# Editing a minibinder against a rubrerythrin family protein

The site on this rubrerythrin family protein from Oscillospiraceae poses a problem of mixed chemistry. Its helices present aromatic and aliphatic patches among long, charged side chains, so a binder has to cover the greasy surface without stranding a charge away from water. All structures and binding effects described here are computed, not measured.

Target sequence: MDTEQTVEQKRAIWQRVNPTLQPYPAEADAVNVCCMGVNAREDVEVIQGFIEEELADRRSYLACAGMAPNAAARQVMRRLAAEEGGHARKLMGVYYLVTGQVYCPAVSGGCEKCPGSWRELLRLRYHQESCGGLNYRRAGDETTDECLGEIFSELSKDEYRHARQVLGLLEKLIPIQ

Starting binder: MLDFFFDSDEEFKQDFEFKFEQFFKEFEFFKKLFEKRREENGDEDGEELEEVMNFFFKLLFEDFFEDFALFFEAAEQ

The binder has 77 residues and meets the target with two phenylalanine-rich helices. Each mutant is made from, and compared with, the best design so far, the incumbent. Edits always refer to the binder.

## Lys25Tyr, Leu33Tyr and Lys36Phe

Against the target, this mutant is predicted to perform far worse than the incumbent. All three edits put rings on the first helix, and no reliable complex emerges. Originally, Lys25 touches target Pro25, Leu33 lies on target Gly93 and Leu97, and Lys36 hydrogen-bonds to the target backbone at Cys34 and Met36. Phenylalanine cannot make those bonds, and tyrosine may crowd position 33, but the effects cannot be separated.

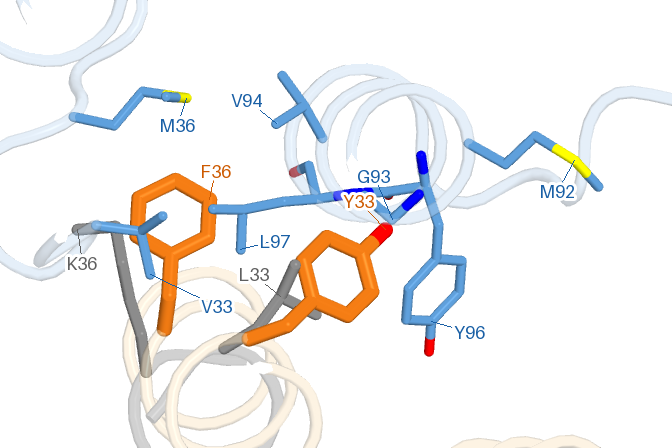
Leu33Tyr and Lys36Phe laid onto the earlier pose near target Met36, Gly93 and Leu97, with old side chains gray, new ones orange and target residues blue. In every panel, a dashed line is a polar contact in that particular model; the text follows the consensus of the predictions, so the two can differ.

## Glu26Gln, Phe30Asp and Phe72Val

Placed in the incumbent, these edits shift predicted binding very unfavorably, again leaving no trustworthy pose. Glu26 had formed a salt bridge with target Arg89, Phe30 had covered target Arg89 and Gly93, and Phe72, on the second helix, had rested on target Lys10 and Ile13. Aspartate at 30 is a plausible culprit, since it puts a charge, costly to bury, where a ring lay.

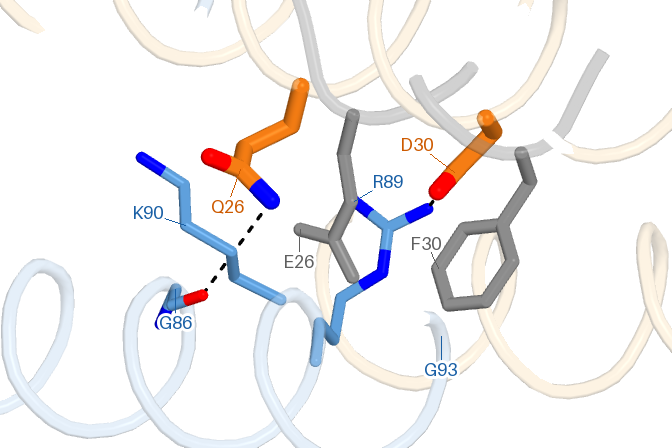
Glu26Gln and Phe30Asp beside target Gly86, Arg89, Lys90 and Gly93.

## Phe18Leu, Glu26Lys and Phe55Met

This mutant's computed binding is far weaker than the incumbent's, and its placement is too uncertain to read. Lysine at 26 brings a positive charge to the position that paired with target Arg89. The other edits remove rings that lay on target Arg79 and Glu83 (Phe18) and on target Met92 and Val102 (Phe55). Repulsion and lost packing could both contribute.

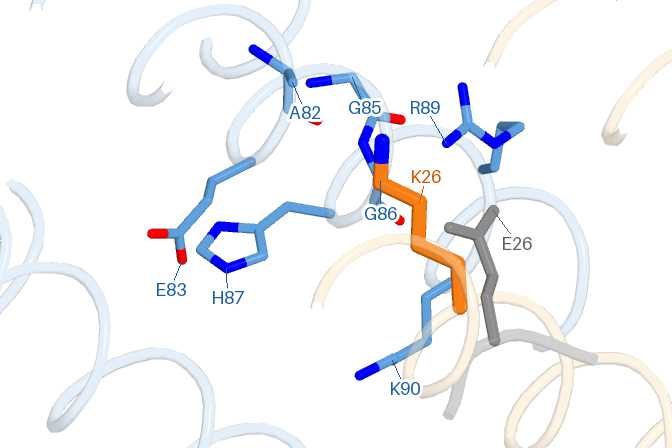
Glu26Lys laid onto the earlier pose, near target Gly86, Arg89 and Lys90.

## Asp7Trp and Gln22Lys

For this mutant, the modelled interface binds about as well as before. Loop residue Asp7 had no persistent partner, and tryptophan only grazes target Ala72 and Arg79. Gln22 had brushed target Glu83, while lysine sits near the like charge of target Arg161. Neither new side chain finds a complementary surface, and neither is kept.

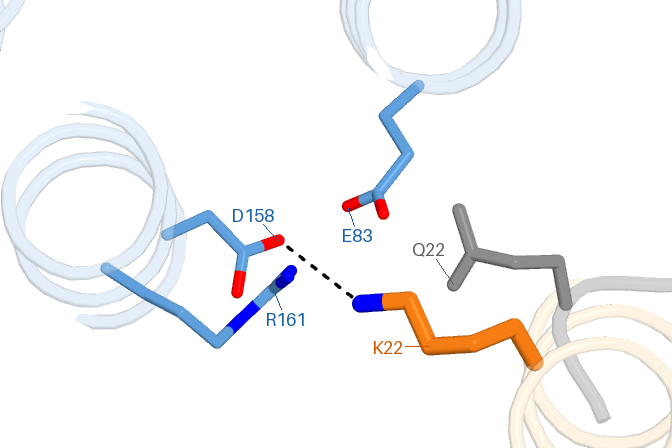
Gln22Lys with target Glu83, Asp158 and Arg161.

## Glu17Asp and Glu62Asp

The binder bearing these shorter acids is expected to stick about as well as the incumbent. Glu17 lay against target Trp14, whereas aspartate hydrogen-bonds to target Trp14 and Asn18. Position 62 stays out of steady contact. Exposed hydrogen bonds compete with water, which may be why the new ones bring no clear gain.

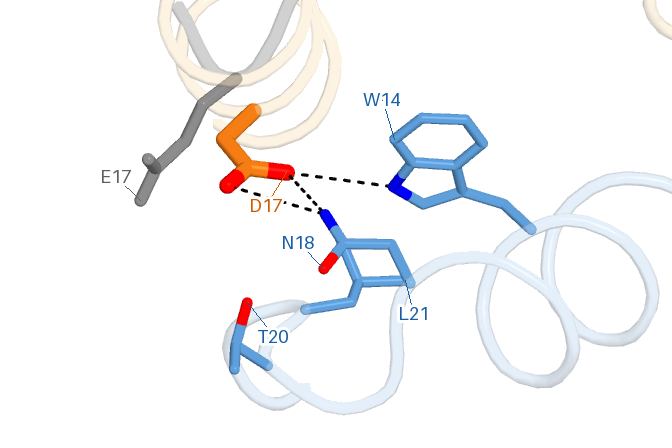
Glu17Asp near target Trp14 and Asn18.

## Leu33Val and Val52Ala

Together, these edits are predicted to tighten binding, and the mutant becomes the incumbent. Leu33 lay on target Gly93 and Leu97, while valine meets target Tyr96 and Leu97. On the second helix, Ala52 keeps the contact with target Tyr96 but gives up target Val102, which binder Phe56 picks up. Smaller side chains may let both helices settle around the tyrosine, even though its hydrogen bond to binder Arg37 is lost. Neither edit can claim the gain alone.

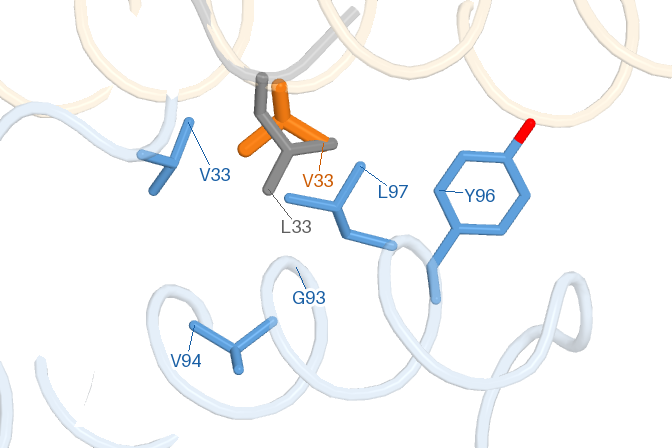
Leu33Val among target Gly93, Tyr96 and Leu97.

## Phe18Glu, Phe30Val and Phe56Gln

This mutant performs far worse than the incumbent in the prediction, and its pose moves. Glu18 only skims target Arg79, where the ring had covered that residue and Glu83. Val30 loses hold of target Arg89. Phe56 had spread over target Met92, Gly93, Tyr96 and Val102, and glutamine offers just a hydrogen bond to the target backbone at Arg89. That seems a poor exchange for so much buried nonpolar surface.

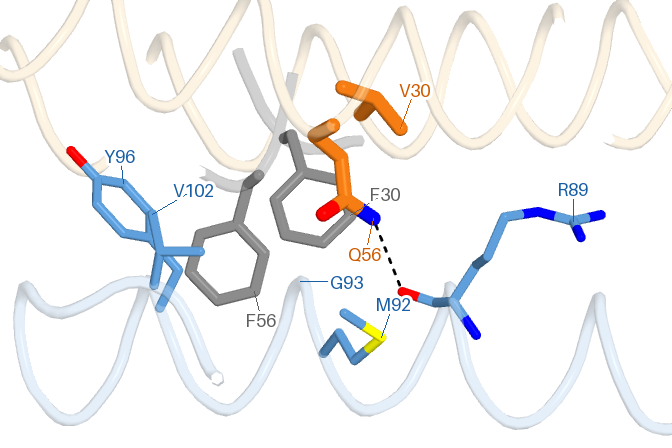
Phe56Gln and Phe30Val with target Arg89, Met92, Gly93, Tyr96 and Val102.

## Phe61Lys and Ala75Leu

Introduced into the incumbent, this pair leaves predicted binding about where it was. Phe61 lay on target Thr3, Thr6 and Val7, and lysine finds no lasting partner. Ala75 had brushed target Ile13 and Arg16, but the larger leucine holds neither. Giving up a ring so cheaply suggests that its patch on the target's N-terminal helix contributes little.

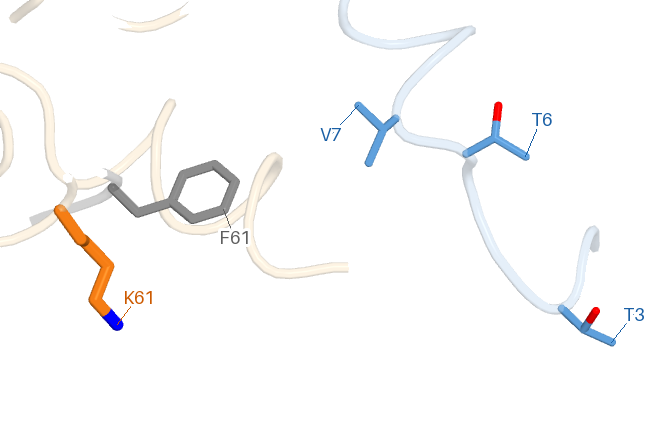
Phe61Lys beside target Thr3, Thr6 and Val7.

## Glu26Leu and Phe61Tyr

Here, computed binding is on par with the incumbent's. Leu26 trades the salt bridge with target Arg89 for packing on target Gly86 and Lys90. Tyr61 leaves the phenylalanine's N-terminal patch and only brushes target Lys10. The bridge from position 26 therefore appears dispensable, at least with nonpolar contact in its place.

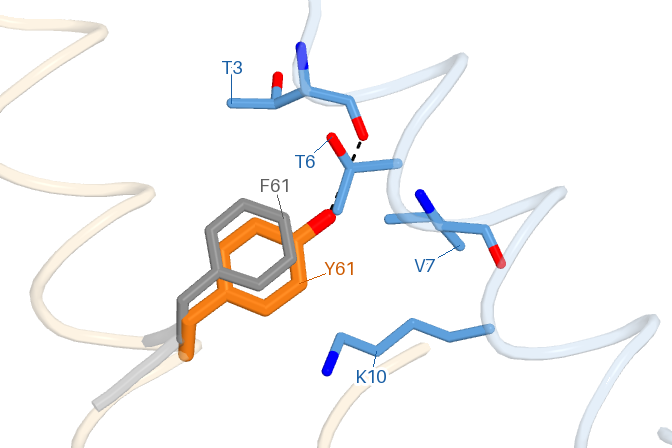
Phe61Tyr near target Thr3, Thr6, Val7 and Lys10.

## Lys19Asn and Phe24Val

With these edits, the interface is predicted to bind much as before. Asn19 drops the lysine's contact with target Ala82. Phe24 had reached target Val7, Arg11, Tyr24 and Pro25, whereas valine retains only a glancing touch on that tyrosine. The contacts do not explain why so much packing can go without a clear penalty.

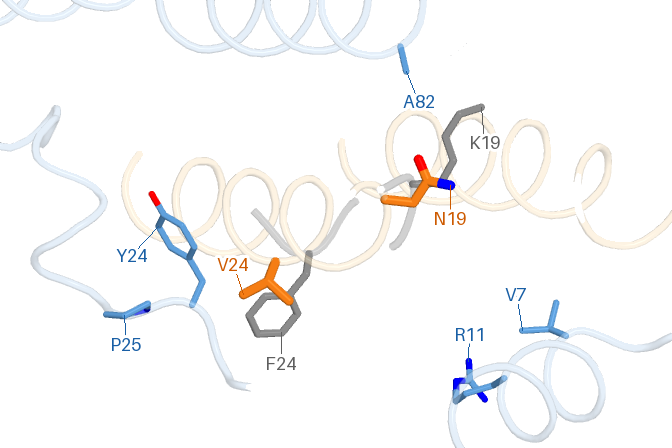
Phe24Val and Lys19Asn with target Val7, Arg11, Tyr24, Pro25 and Ala82.

## Glu28Asp and Phe57Tyr

A binder carrying this pair holds the target about as well as the incumbent in the model. Glu28 both touched and hydrogen-bonded to target Tyr24, which the shorter aspartate scarcely reaches. Tyr57 rests on target Thr3 just as phenylalanine did. The bond from Glu28 seems to add little.

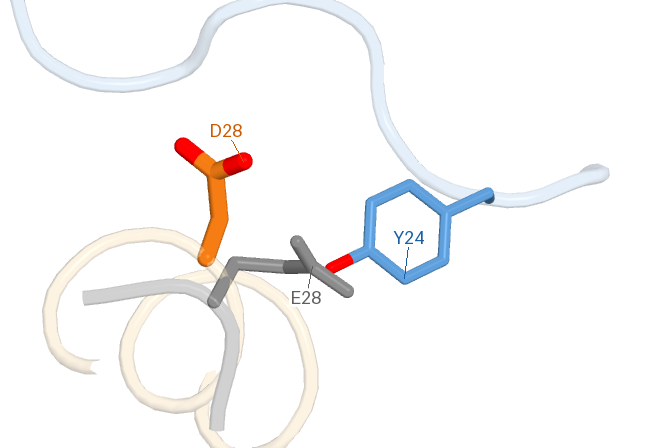
Glu28Asp beside target Tyr24.

## Lys13His and Lys19Glu

These edits probably leave binding about as tight, according to the prediction. His13 loses the lysine's faint contact with target Trp14 and Asn18, and Glu19 loosens the contact with target Ala82. The pose shifts, so that binder Phe16 and Glu17 leave target Trp14 while binder Glu66 and Asp67 form salt bridges with target Arg58. The gains and losses may roughly cancel.

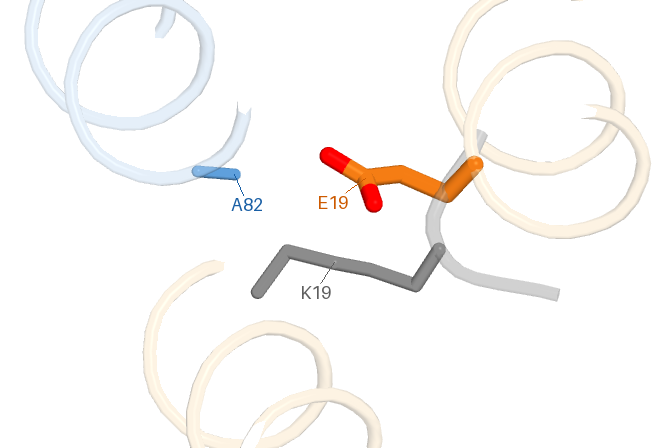
Lys19Glu near target Ala82.

## Gln14Ser and Phe34Met

Predicted performance against the target is again level with the incumbent's. Ser14 hydrogen-bonds to target Arg79, which glutamine only grazed. Met34 takes over the ring's contact with target Tyr96, suggesting that a flexible nonpolar chain will serve there. The binder also shifts, with its Glu66 reaching target Arg58 but its Lys19 nearing the like charge of target Arg89.

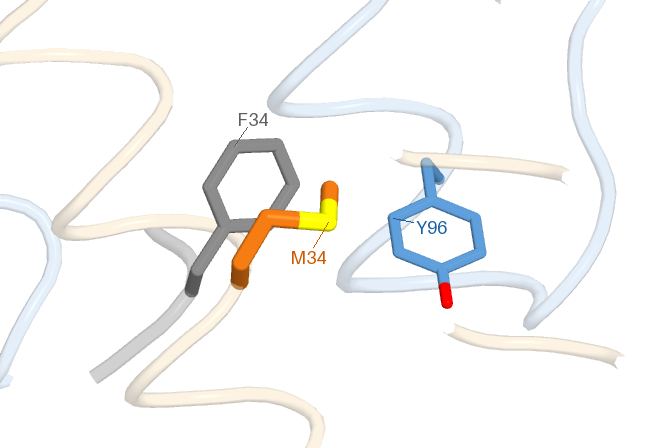
Phe34Met against target Tyr96.

## Lys19Phe, Glu21Lys and Ala74Asn

Added to the incumbent, these edits shift predicted binding favorably, and all three are carried forward. Glu21 had no steady partner, but lysine lies against target Tyr24, plausibly because its long chain suits an aromatic face. Phe19 touches target Ala82 more lightly than lysine did, and Asn74 just reaches target Arg74, which alanine did not.

The pose moves too. Binder Asp67 pairs with target Arg58 and binder Leu60 meets target Arg89, while binder Phe16 and Glu17 leave target Trp14. A similar rearrangement brought no gain with Lys13His and Lys19Glu, so it is unlikely to be the whole explanation.

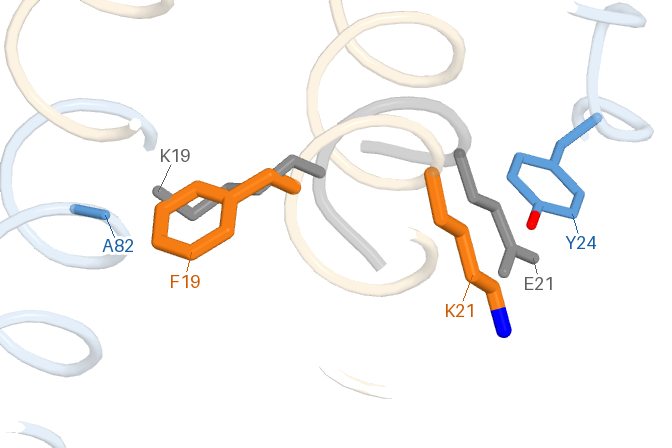
Glu21Lys and Lys19Phe near target Tyr24 and Ala82, with the old binder laid onto the new pose.

## Phe18Tyr, Glu26Gln and Phe30Tyr

This mutant's modelled binding is comparable to the new incumbent's, with some movement of the pose. Tyr18 still covers target Arg79 and Glu83 and adds a hydrogen bond to the latter. Tyr30 stays on target Arg89 and bonds to its backbone, while Gln26 turns the salt bridge with that arginine into a hydrogen bond. Tolerance of Glu26Gln here points to Phe30Asp or Phe72Val in the earlier loss, although the background differs.

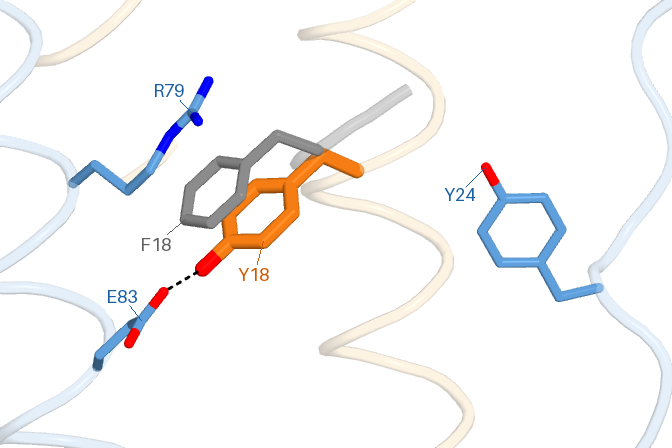
Phe18Tyr with target Tyr24, Arg79 and Glu83.

## Lys25Ile, Val33Thr and Leu60Met

For this mutant, the computed interface binds about the same. Lys25 only skimmed target Asp29, whereas isoleucine nestles against target Tyr24, Ala26, Asp29 and Ala30. However, Thr33 gives up the valine's packing on target Tyr96, Met60 loosens the leucine's hold on target Arg89, and binder Glu28 approaches the like charge of target Glu27. These costs may offset the new packing.

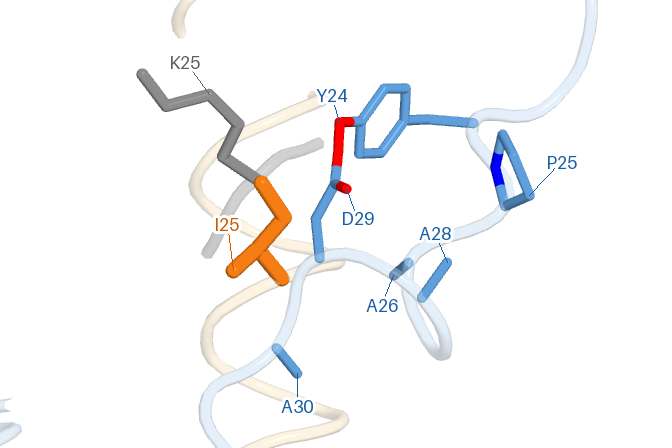
Lys25Ile beside target Tyr24, Ala26, Asp29 and Ala30.

## Glu26Asn and Leu59Gly

The binder with these edits is expected to stick less well than the incumbent, and its pose shifts. Asn26 touches target Gly86 instead of pairing with target Arg89. Leu59 lay on target Arg89 and Met92, and glycine leaves almost nothing there, besides being a poor helix former. Because mutants with leucine or glutamine at 26 held their ground, Leu59Gly is the likelier cause, though it is not tested alone.

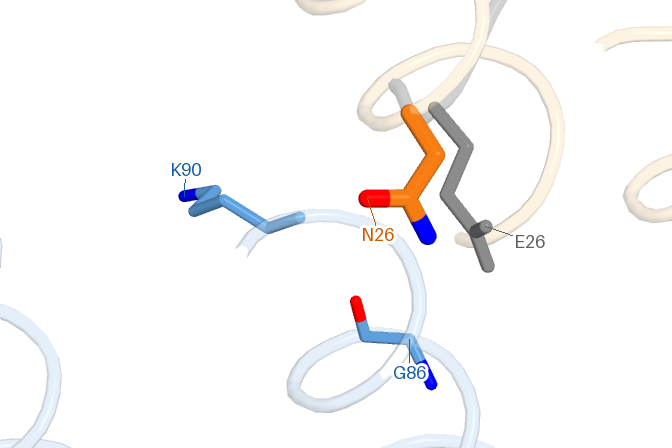
Glu26Asn near target Gly86 and Lys90, with the old binder laid onto the new pose.

## Lys21Glu and Asp67Thr

In the prediction, this pair leaves the binder holding the target less tightly. Restoring glutamate at 21 removes the contact with target Tyr24. Thr67 cannot make the aspartate's salt bridge with target Arg58 and only grazes target Ala82. Both interactions arrived with the incumbent, so the result supports their joint value without saying which matters more.

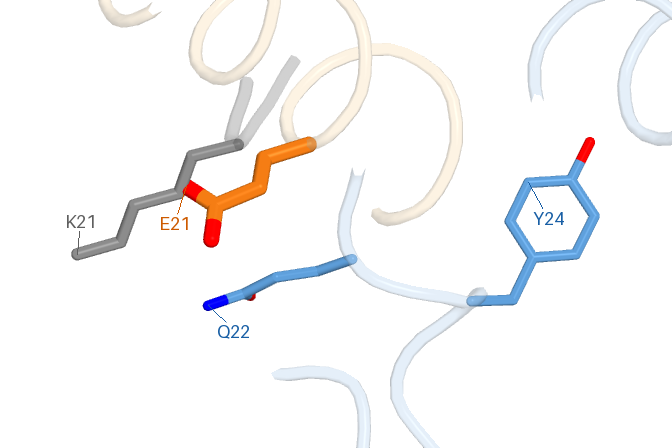
Lys21Glu near target Gln22 and Tyr24.

## The best design and what the target wants

The best design carries Lys19Phe, Glu21Lys, Leu33Val, Val52Ala and Ala74Asn. It is predicted to bind better than the starting binder, with a confidently modelled interface.

Final binder: MLDFFFDSDEEFKQDFEFFFKQFFKEFEFFKKVFEKRREENGDEDGEELEEAMNFFFKLLFEDFFEDFALFFENAEQ

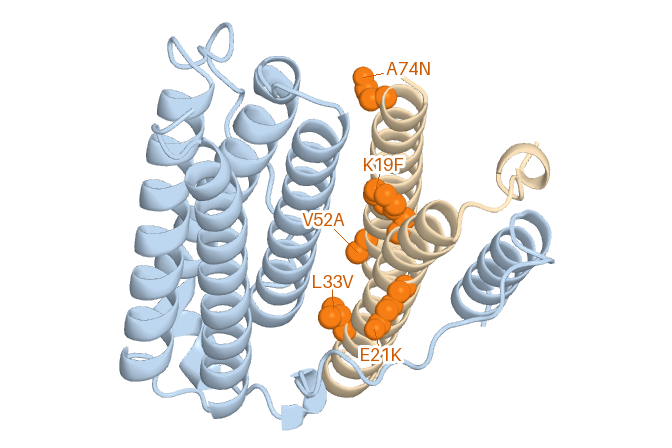
The whole final complex, with the target pale blue, the binder pale orange and side chains that differ from the start as orange spheres.

The predictions favor a nonpolar core over target Met92, Gly93, Tyr96 and Val102. Binder Phe55, Phe56 and Leu59 supply the bulk, while small side chains at binder 33 and 52 and phenylalanine or methionine at 34 surround the tyrosine. Next to this core, binder Lys36 bonds to the target backbone.

They also favor rings, either phenylalanine or tyrosine, at binder 18 and 30, lying along target Arg79 and Arg89. Binder acids complement the arginines, with Asp15 at target Arg79, Glu26 and Asp63 at Arg89, and Glu66 and Asp67 at Arg58, although position 26 also accepts leucine or glutamine. Lysine appears preferable to glutamate at binder 21, beside target Tyr24.

The edits to avoid are those found in mutants with weaker predicted binding: removing the rings at binder 18, 30, 55 or 56, putting rings at 33 and 36, lysine at 26, glycine at 59, or removing Lys21 and Asp67 together. Each came with other edits, so individual blame remains an inference. Extra hydrogen bonds at the rim earn no clear predicted gain, and packing on the target's N-terminal residues appears largely dispensable.